# Nanobody mutations against a type 1 pili tip component

The target was a type 1 pili tip component from Gammaproteobacteria, possibly a single domain of it.

Target sequence: MTSNLIKNMLADWEQKSTNAKEQVSTSIVLNKADLIKVDALAESYQLPAADLLANLINTALREVEVQIPYVAGTRVIRTEEGDPIYEDIGRTPGYLAAKARLKSGS

Starting nanobody (both chains numbered sequentially): QVQLVESGGSLVQPGGSLRLSCAASGRTFYIKAMGWFRQAPGKEREFVAAILLPRPITNYADSAKGRFTLSRDNTKNTVYLQMNSLKPDDTAVYYCAADDDLTVSSSESDYDYWGQGTQVTVSS

Here is the predicted structure of the unmutated complex.
Amino acid sequence: MTSNLIKNMLADWEQKSTNAKEQVSTSIVLNKADLIKVDALAESYQLPAADLLANLINTALREVEVQIPYVAGTRVIRTEEGDPIYEDIGRTPGYLAAKARLKSGS
Amino acid sequence: QVQLVESGGSLVQPGGSLRLSCAASGRTFYIKAMGWFRQAPGKEREFVAAILLPRPITNYADSAKGRFTLSRDNTKNTVYLQMNSLKPDDTAVYYCAADDDLTVSSSESDYDYWGQGTQVTVSS
Repeated sequence: MTSNLIKNMLADWEQKSTNAKEQVSTSIVLNKADLIKVDALAESYQLPAADLLANLINTALREVEVQIPYVAGTRVIRTEEGDPIYEDIGRTPGYLAAKARLKSGS
Repeated sequence: QVQLVESGGSLVQPGGSLRLSCAASGRTFYIKAMGWFRQAPGKEREFVAAILLPRPITNYADSAKGRFTLSRDNTKNTVYLQMNSLKPDDTAVYYCAADDDLTVSSSESDYDYWGQGTQVTVSS
């Protein structure tokens, strides 16, 4: 499943697309070896390295959202096709709440 | 490409119930959120409800809480909106929306994929 996200990202790069949306500048510190890989990919695909790096980060974040574990609590919150659905007591509710607060500003 | 197809819109009497369906097809691997918006004649489109596909998290507009229930198909990329205690004010075209981010936002600008809509009419 994770290979589908990367495969589609590489297909977008062949079409010169990184799907940029609303962007802001920030500073980060990277391992030198990772930056060399980013610059080499940018040269190979003929894309700006900054656009490629931003797209890599976006793709990784999409995978993180898939991989955060569902942790079933004891409270049934609804029924779907006859099956009880339990409250998620893992990290997803807190992540969503934090994301919503940050999107609306302070 | 993702395509969303709504079904189940109908004419119902006040106090009645109706179940809407939205089926996603195409590159659905990335879809993490689905929801419903509605637009009455002469009004702006407004949020009704949204649900995550990989997690059991929902968001309902105040006008929907207690009357509408959003649920998922276990094995398909389909969501259902069960609408109970329908009122004339619920008359609208109901649009299915979806997105590839993990979100249950009430903002229509946060959803990239849209269906063509299904008409719900609550006749007094």

All structures and outcomes here came from computational prediction, not from measurement.

## 1. P54K and T103D

The sequence containing P54K and T103D was predicted to bind more tightly than the starting design. Neither original residue, in CDR2 and CDR3 respectively, had a steady contact. Lys54 grazed target Tyr70, and Asp103 lay near target Leu96, Lys99 and Lys103, where the lysines plausibly favored an acid. In CDR1, the binder's Phe29 and Tyr30 gained contact with target Val66, although Tyr30 left Asn8. Both mutations were kept in the template, the design on which the next step was built.

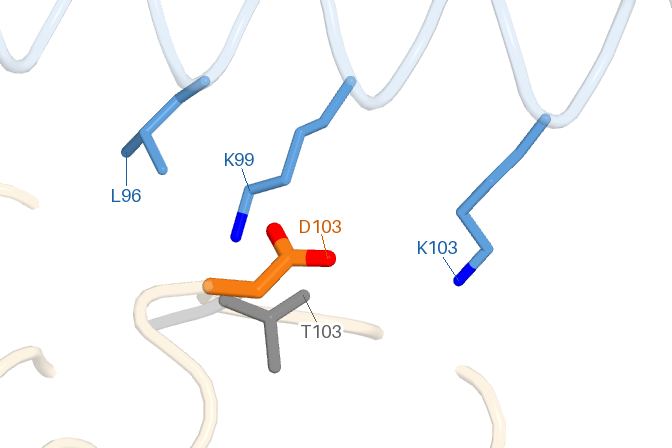
T103D is shown with target Leu96, Lys99 and Lys103, with the old side chain gray, the new one orange and target residues blue. Here and below, any dashes link polar atoms that lie close in one sampled model; the discussion ignores those that don't recur across predictions.

## 2. K32L, D100E and D101E

The predicted affinity conferred by K32L, D100E and D101E exceeded that of the template. Leu32 in CDR1 still rested against target Glu65 and Val66, but lacked the lysine's hydrogen bond to the Arg62 backbone. In CDR3, Glu100 preserved the salt bridge to target Arg62, and Glu101 no longer showed the close approach of like charges that Asp101 had made with target Glu65. Reduced repulsion and a nonpolar neighbor for Val66 may both have helped. All three were carried forward.

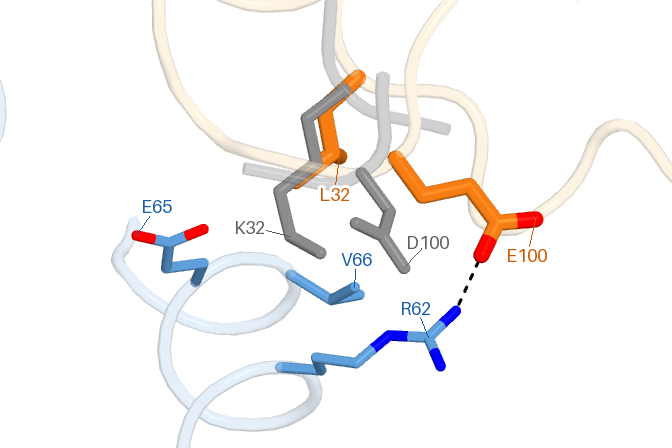
K32L and D100E are shown with target Arg62, Glu65 and Val66.

## 3. R55S and S109G

The R55S and S109G variant was modelled as engaging the target more strongly than the template did. Arg55 in CDR2 had hydrogen-bonded to the backbone of target Glu65 and Ile68 and leaned on Thr92. Ser55 instead hydrogen-bonded to target Asp88, suggesting that a short polar group suited this site. Position 109 in CDR3 had no steady contact in either form, though an indirect effect could not be excluded. Both mutations entered the template.

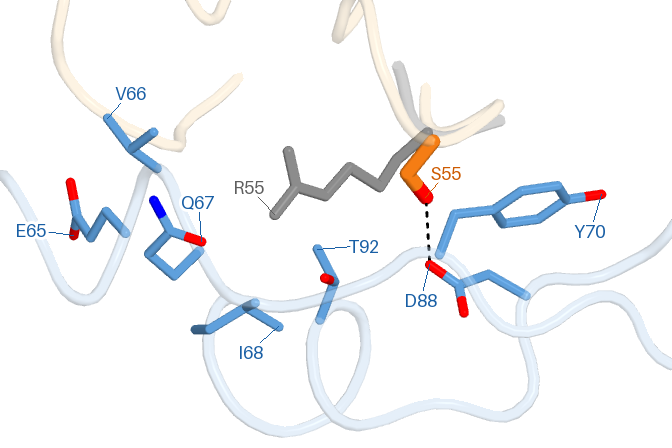
R55S is shown with target residues including Glu65, Ile68, Asp88 and Thr92.

## 4. D99V and S107D

When D99V and S107D were applied, predicted binding stayed about flat. Neither CDR3 position touched the target steadily before or after, consistent with the small effect. Elsewhere, the binder's Glu101 gained a salt bridge to target Lys99, while its Tyr30 lost contact with target Asn4. The template was unchanged.

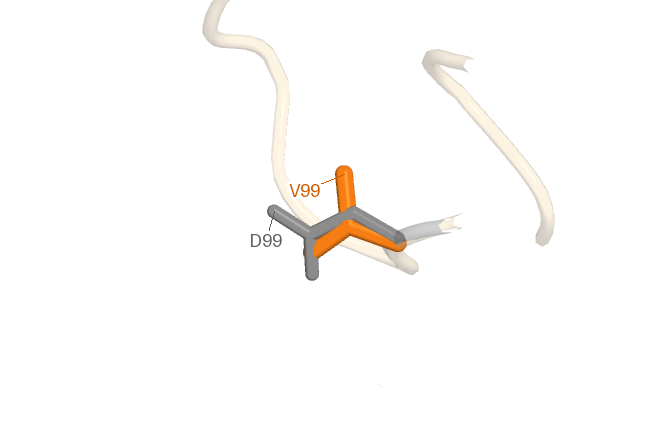
D99V is shown, with no target residue close enough to be drawn.

## 5. F29W and L52E

Owing to F29W and L52E, the modelled complex weakened. Phe29 had lain against target Val66, whereas the larger tryptophan met Met1 instead. Leu52 in CDR2 had only brushed target Thr92 and Leu96. Glu52 pressed against Leu96, placing a charge beside a hydrocarbon side chain, a possible cost. Neither mutation was kept.

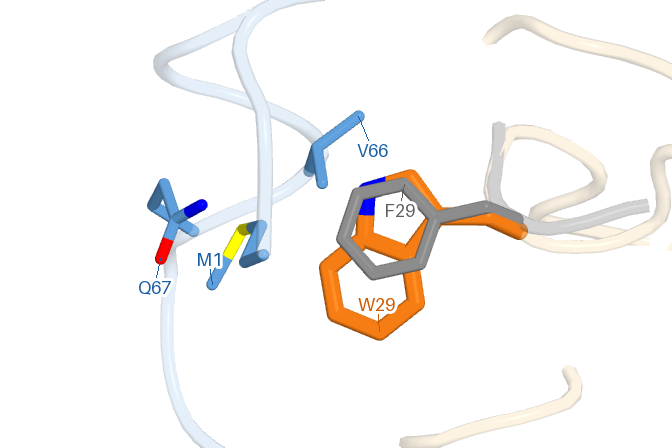
F29W is shown with target Met1, Val66 and Gln67.

## 6. P56K and L102Q

The sequence containing P56K and L102Q was predicted to bind far more loosely than the template. Pro56 in CDR2 had nestled against target Tyr70, Ile77 and Ile85, and lysine lost Ile77. Leu102 in CDR3 had contacted target Glu65, Thr92, Tyr95 and Leu96, and glutamine lost the last two. Both positions retained their backbone hydrogen bonds, so the loss of nonpolar contact was the likelier cause. The pair was discarded.

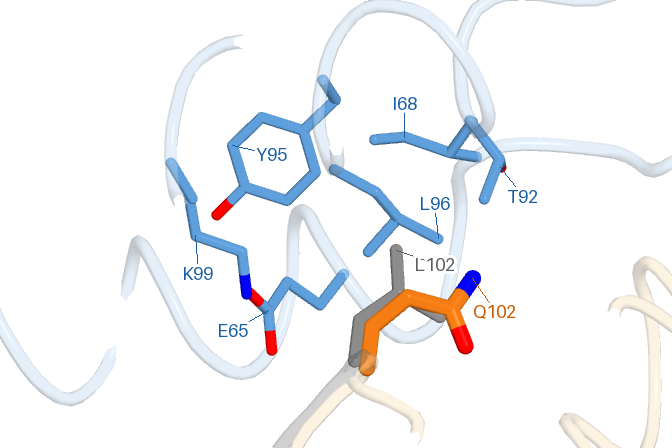
L102Q is shown with target residues including Glu65, Thr92, Tyr95 and Leu96.

## 7. R27P and S55L

The computed affinity conferred by R27P and S55L trailed that of the template. Position 27 in CDR1 had no steady contact with either side chain. Leu55 gave up the serine's hydrogen bond to target Asp88 and settled against Tyr70 and Thr92, while the binder's Ile57 lost target Thr92 and Pro93. The bulkier residue may have displaced its neighbor. The template was retained.

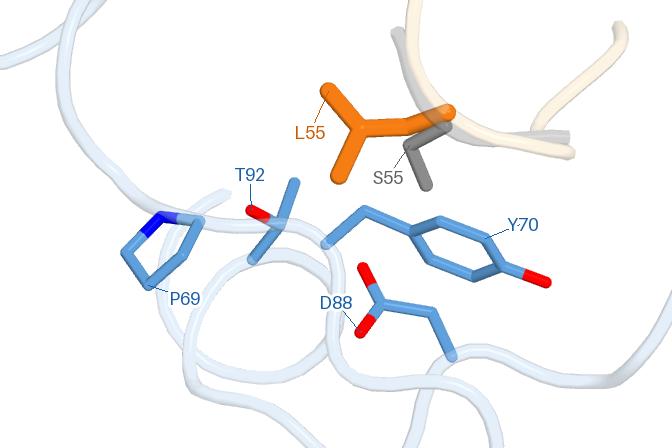
S55L is shown with target Pro69, Tyr70, Asp88 and Thr92.

## 8. L52F and L102E

The L52F and L102E variant was predicted to engage the target far less strongly than the template did. Phe52 made fuller contact with target Thr92 than leucine had. Glu102 kept the backbone hydrogen bonds to target Glu65 and Lys99, but lost Thr92, Tyr95 and Leu96 and brought a negative charge close to Glu65. As in step 6, a polar residue appeared ill suited to position 102, although Phe52 may have contributed. Neither was adopted.

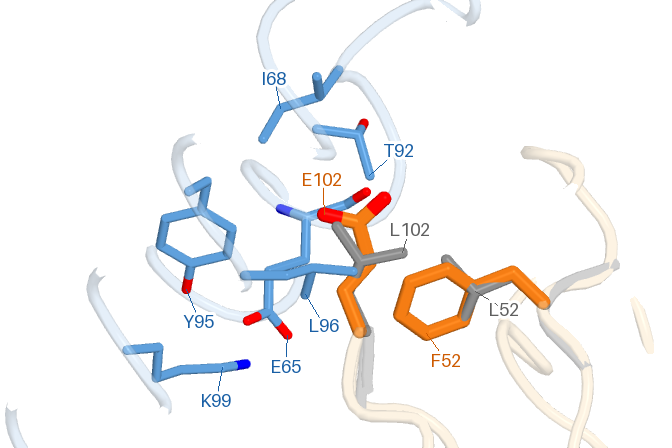
L102E and L52F are shown with target residues including Glu65, Thr92, Tyr95 and Leu96.

## 9. R27G and F29I

With R27G and F29I applied, expected binding remained about level. Gly27, like the arginine, made no steady contact. Ile29 gave up the phenylalanine's contact with target Val66 and only skimmed Asn4, suggesting that the ring contributed little. The template stayed as it was.

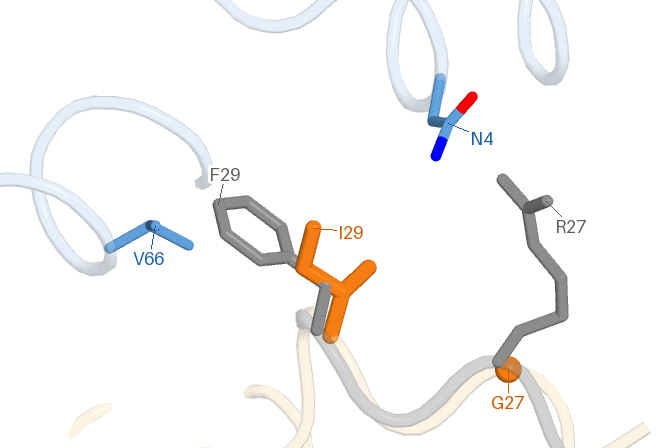
F29I and R27G are shown with target Asn4 and Val66.

## 10. F29D and I31V

After F29D and I31V, the modelled complex remained about as strong as before. Asp29 also exchanged target Val66 for a slight contact with Asn4, and position 31 in CDR1 had no steady partner before or after. Tolerance of both isoleucine and aspartate implied that position 29 was peripheral, so losing Val66 probably did not explain step 5. Neither mutation was carried forward.

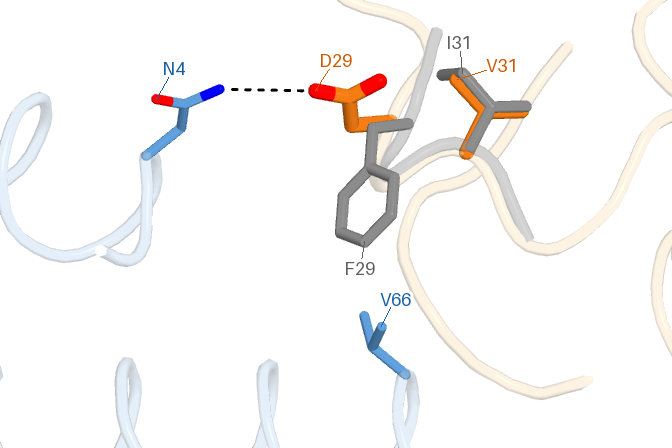
F29D and I31V are shown with target Asn4 and Val66.

## 11. R27Y and P56Y

The sequence containing R27Y and P56Y was computed to bind more loosely than the template. Tyr27 gained a marginal contact with target Asn4. Tyr56 retained target Tyr70, Ile85 and the backbone hydrogen bond to Arg78, but lost Ile77, as lysine had. The binder's Ile57 again lost target Thr92. Proline's compact, rigid ring may have fitted this surface and shaped the loop in a way neither longer residue could. The template was kept.

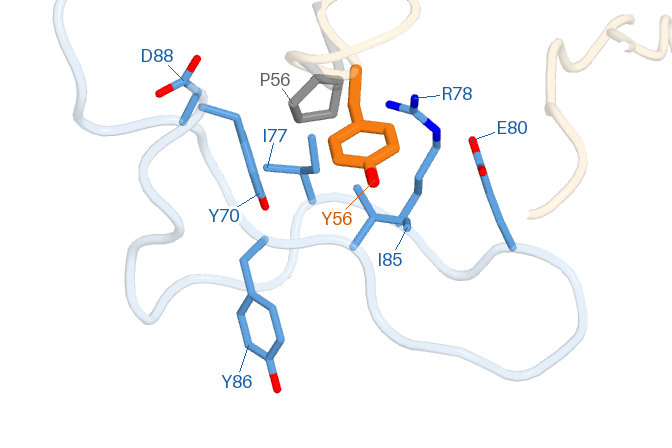
P56Y is shown with target residues including Tyr70, Ile77, Arg78 and Ile85.

## 12. R27K and L52R

The predicted affinity conferred by R27K and L52R fell far below that of the template. Lys27 just reached target Asn8, and Arg52 only grazed Thr92, having left Leu96. These slight contacts did not explain so large a loss. However, the binder's Leu102 lost target Thr92 and its backbone hydrogen bond to Lys99, so arginine may have unsettled the neighboring CDR3. Both mutations were dropped.

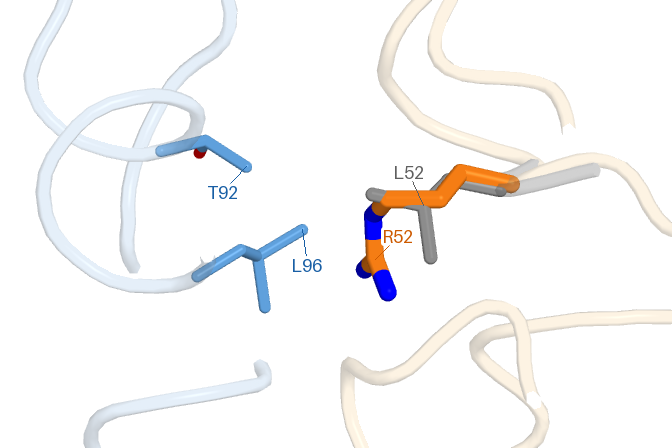
L52R is shown with target Thr92 and Leu96.

## 13. K54N, S55G and D103T

The K54N, S55G and D103T variant was modelled as engaging the target less strongly than the template did. In the current template, Lys54 hydrogen-bonded to the backbone of target Val66, Ser55 hydrogen-bonded to target Asp88, and Asp103 formed a salt bridge with target Lys103. All these interactions disappeared. Asn54 lay against target Tyr70, while Gly55 and Thr103 made only faint contacts. The polar losses probably mattered, but their shares could not be separated. The template was unchanged.

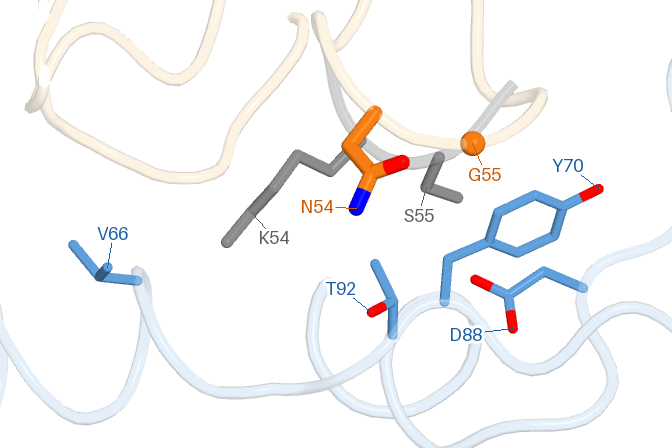
S55G and K54N are shown with target Val66, Tyr70, Asp88 and Thr92.

## 14. Y30Q and L52R

When Y30Q and L52R were applied, predicted binding dropped steeply. Tyr30 had hydrogen-bonded to target Ser3 and the Asn4 backbone and covered Asn4, Leu5 and Val66. Glutamine merely brushed target Leu5, Asn8 and Arg62, and Arg52 made little contact beyond a touch on Leu96. Because L52R had also accompanied a large loss in step 12, the tyrosine's own contribution remained uncertain. Neither was kept.

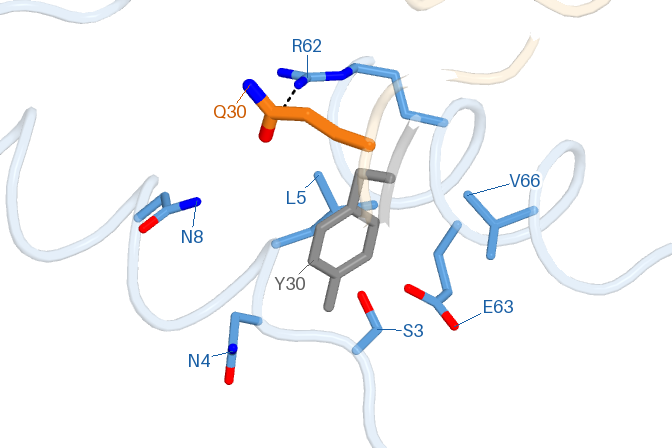
Y30Q is shown with target residues including Ser3, Asn4, Leu5 and Val66.

## 15. L52N and E101V

Owing to L52N and E101V, the modelled complex weakened greatly. Asn52 stayed at the fringe of target Leu96, and Val101, like the glutamate, only skimmed target Glu65, now along with Lys99. These direct contacts changed too little to explain the result. The binder's Leu102 lost target Leu96, again hinting that Leu52 supported the surrounding interface. The pair was not adopted.

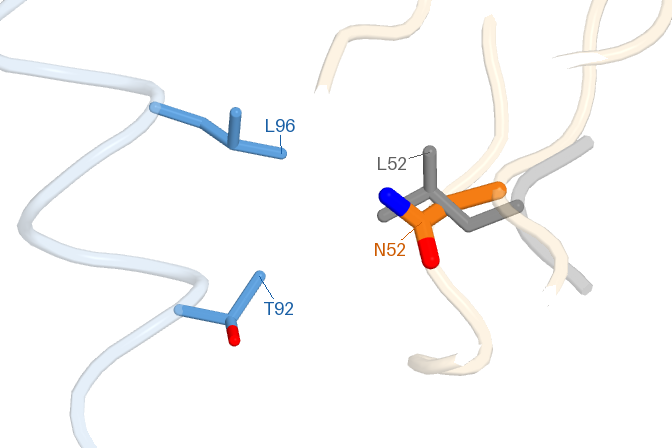
L52N is shown with target Thr92 and Leu96.

## 16. R27Q, L52E and D103G

The sequence containing R27Q, L52E and D103G was predicted to bind more loosely than the template. Gln27 remained without a steady partner, and Glu52 lightly touched target Thr92 and Leu96, as leucine had. Gly103 forfeited the salt bridge to target Lys103, and the binder's Ile57 lost target Thr92 and Leu96. Either loss could have contributed, and the template was retained.

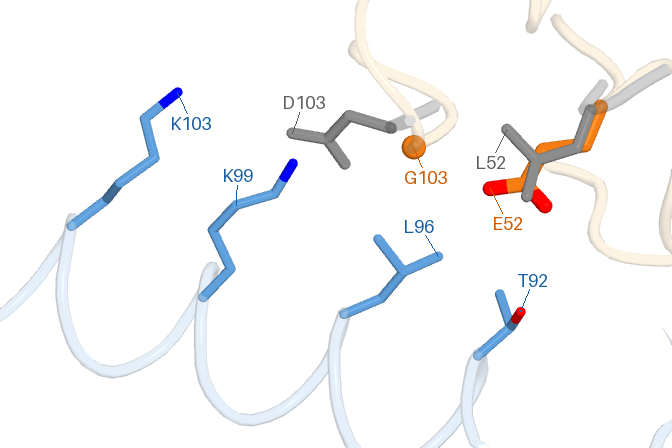
D103G and L52E are shown with target Thr92, Leu96, Lys99 and Lys103.

## Final design and target preferences

The best design was the template from step 3, carrying K32L, P54K, R55S, D100E, D101E, T103D and S109G. It was predicted to bind far better than the start, with a confidently modelled interface.

Final sequence: QVQLVESGGSLVQPGGSLRLSCAASGRTFYILAMGWFRQAPGKEREFVAAILLKSPITNYADSAKGRFTLSRDNTKNTVYLQMNSLKPDDTAVYYCAADEELDVSSSEGDYDYWGQGTQVTVSS

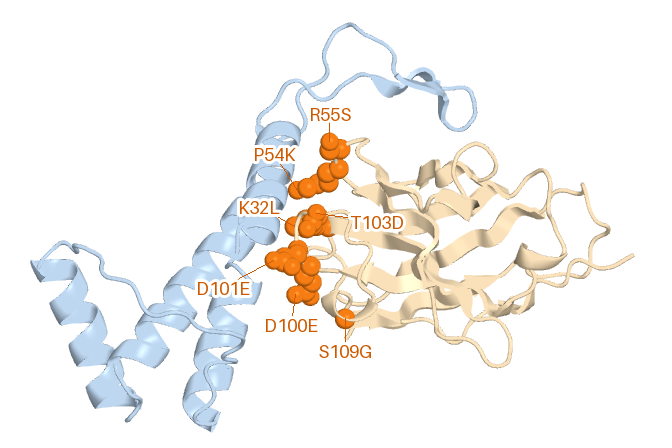
The final complex is shown with the target pale blue, the binder pale orange and side chains that differ from the start as orange spheres.

Because mutations were always made together, individual preferences were inferred. The predictions favored nonpolar binder residues at the core: Leu102 against target Tyr95 and Leu96, Ile57 against Thr92, Pro93 and Leu96, and Pro56 against Tyr70, Ile77 and Ile85. Tyr30 and Leu32 covered target Val66. Leucine was also favored at binder position 52, where every replacement, whether charged, polar or aromatic, accompanied weaker predicted binding despite its slight direct contact.

Around this core, the predictions favored a small hydrogen-bonding residue at 55 for target Asp88, lysine at 54 for the Val66 backbone, and acids at 100 and 103 for target Arg62 and Lys103. The binder's framework residues Arg19, Ser71 and Arg72 engaged target Glu80 and Glu81 but were never varied. Binder positions 27, 29, 31, 99 and 107 tolerated some substitutions without gain. The predictions argued against polar residues at 102, especially an acid beside target Glu65, against bulky residues at 55 or 56, and against replacing Leu52.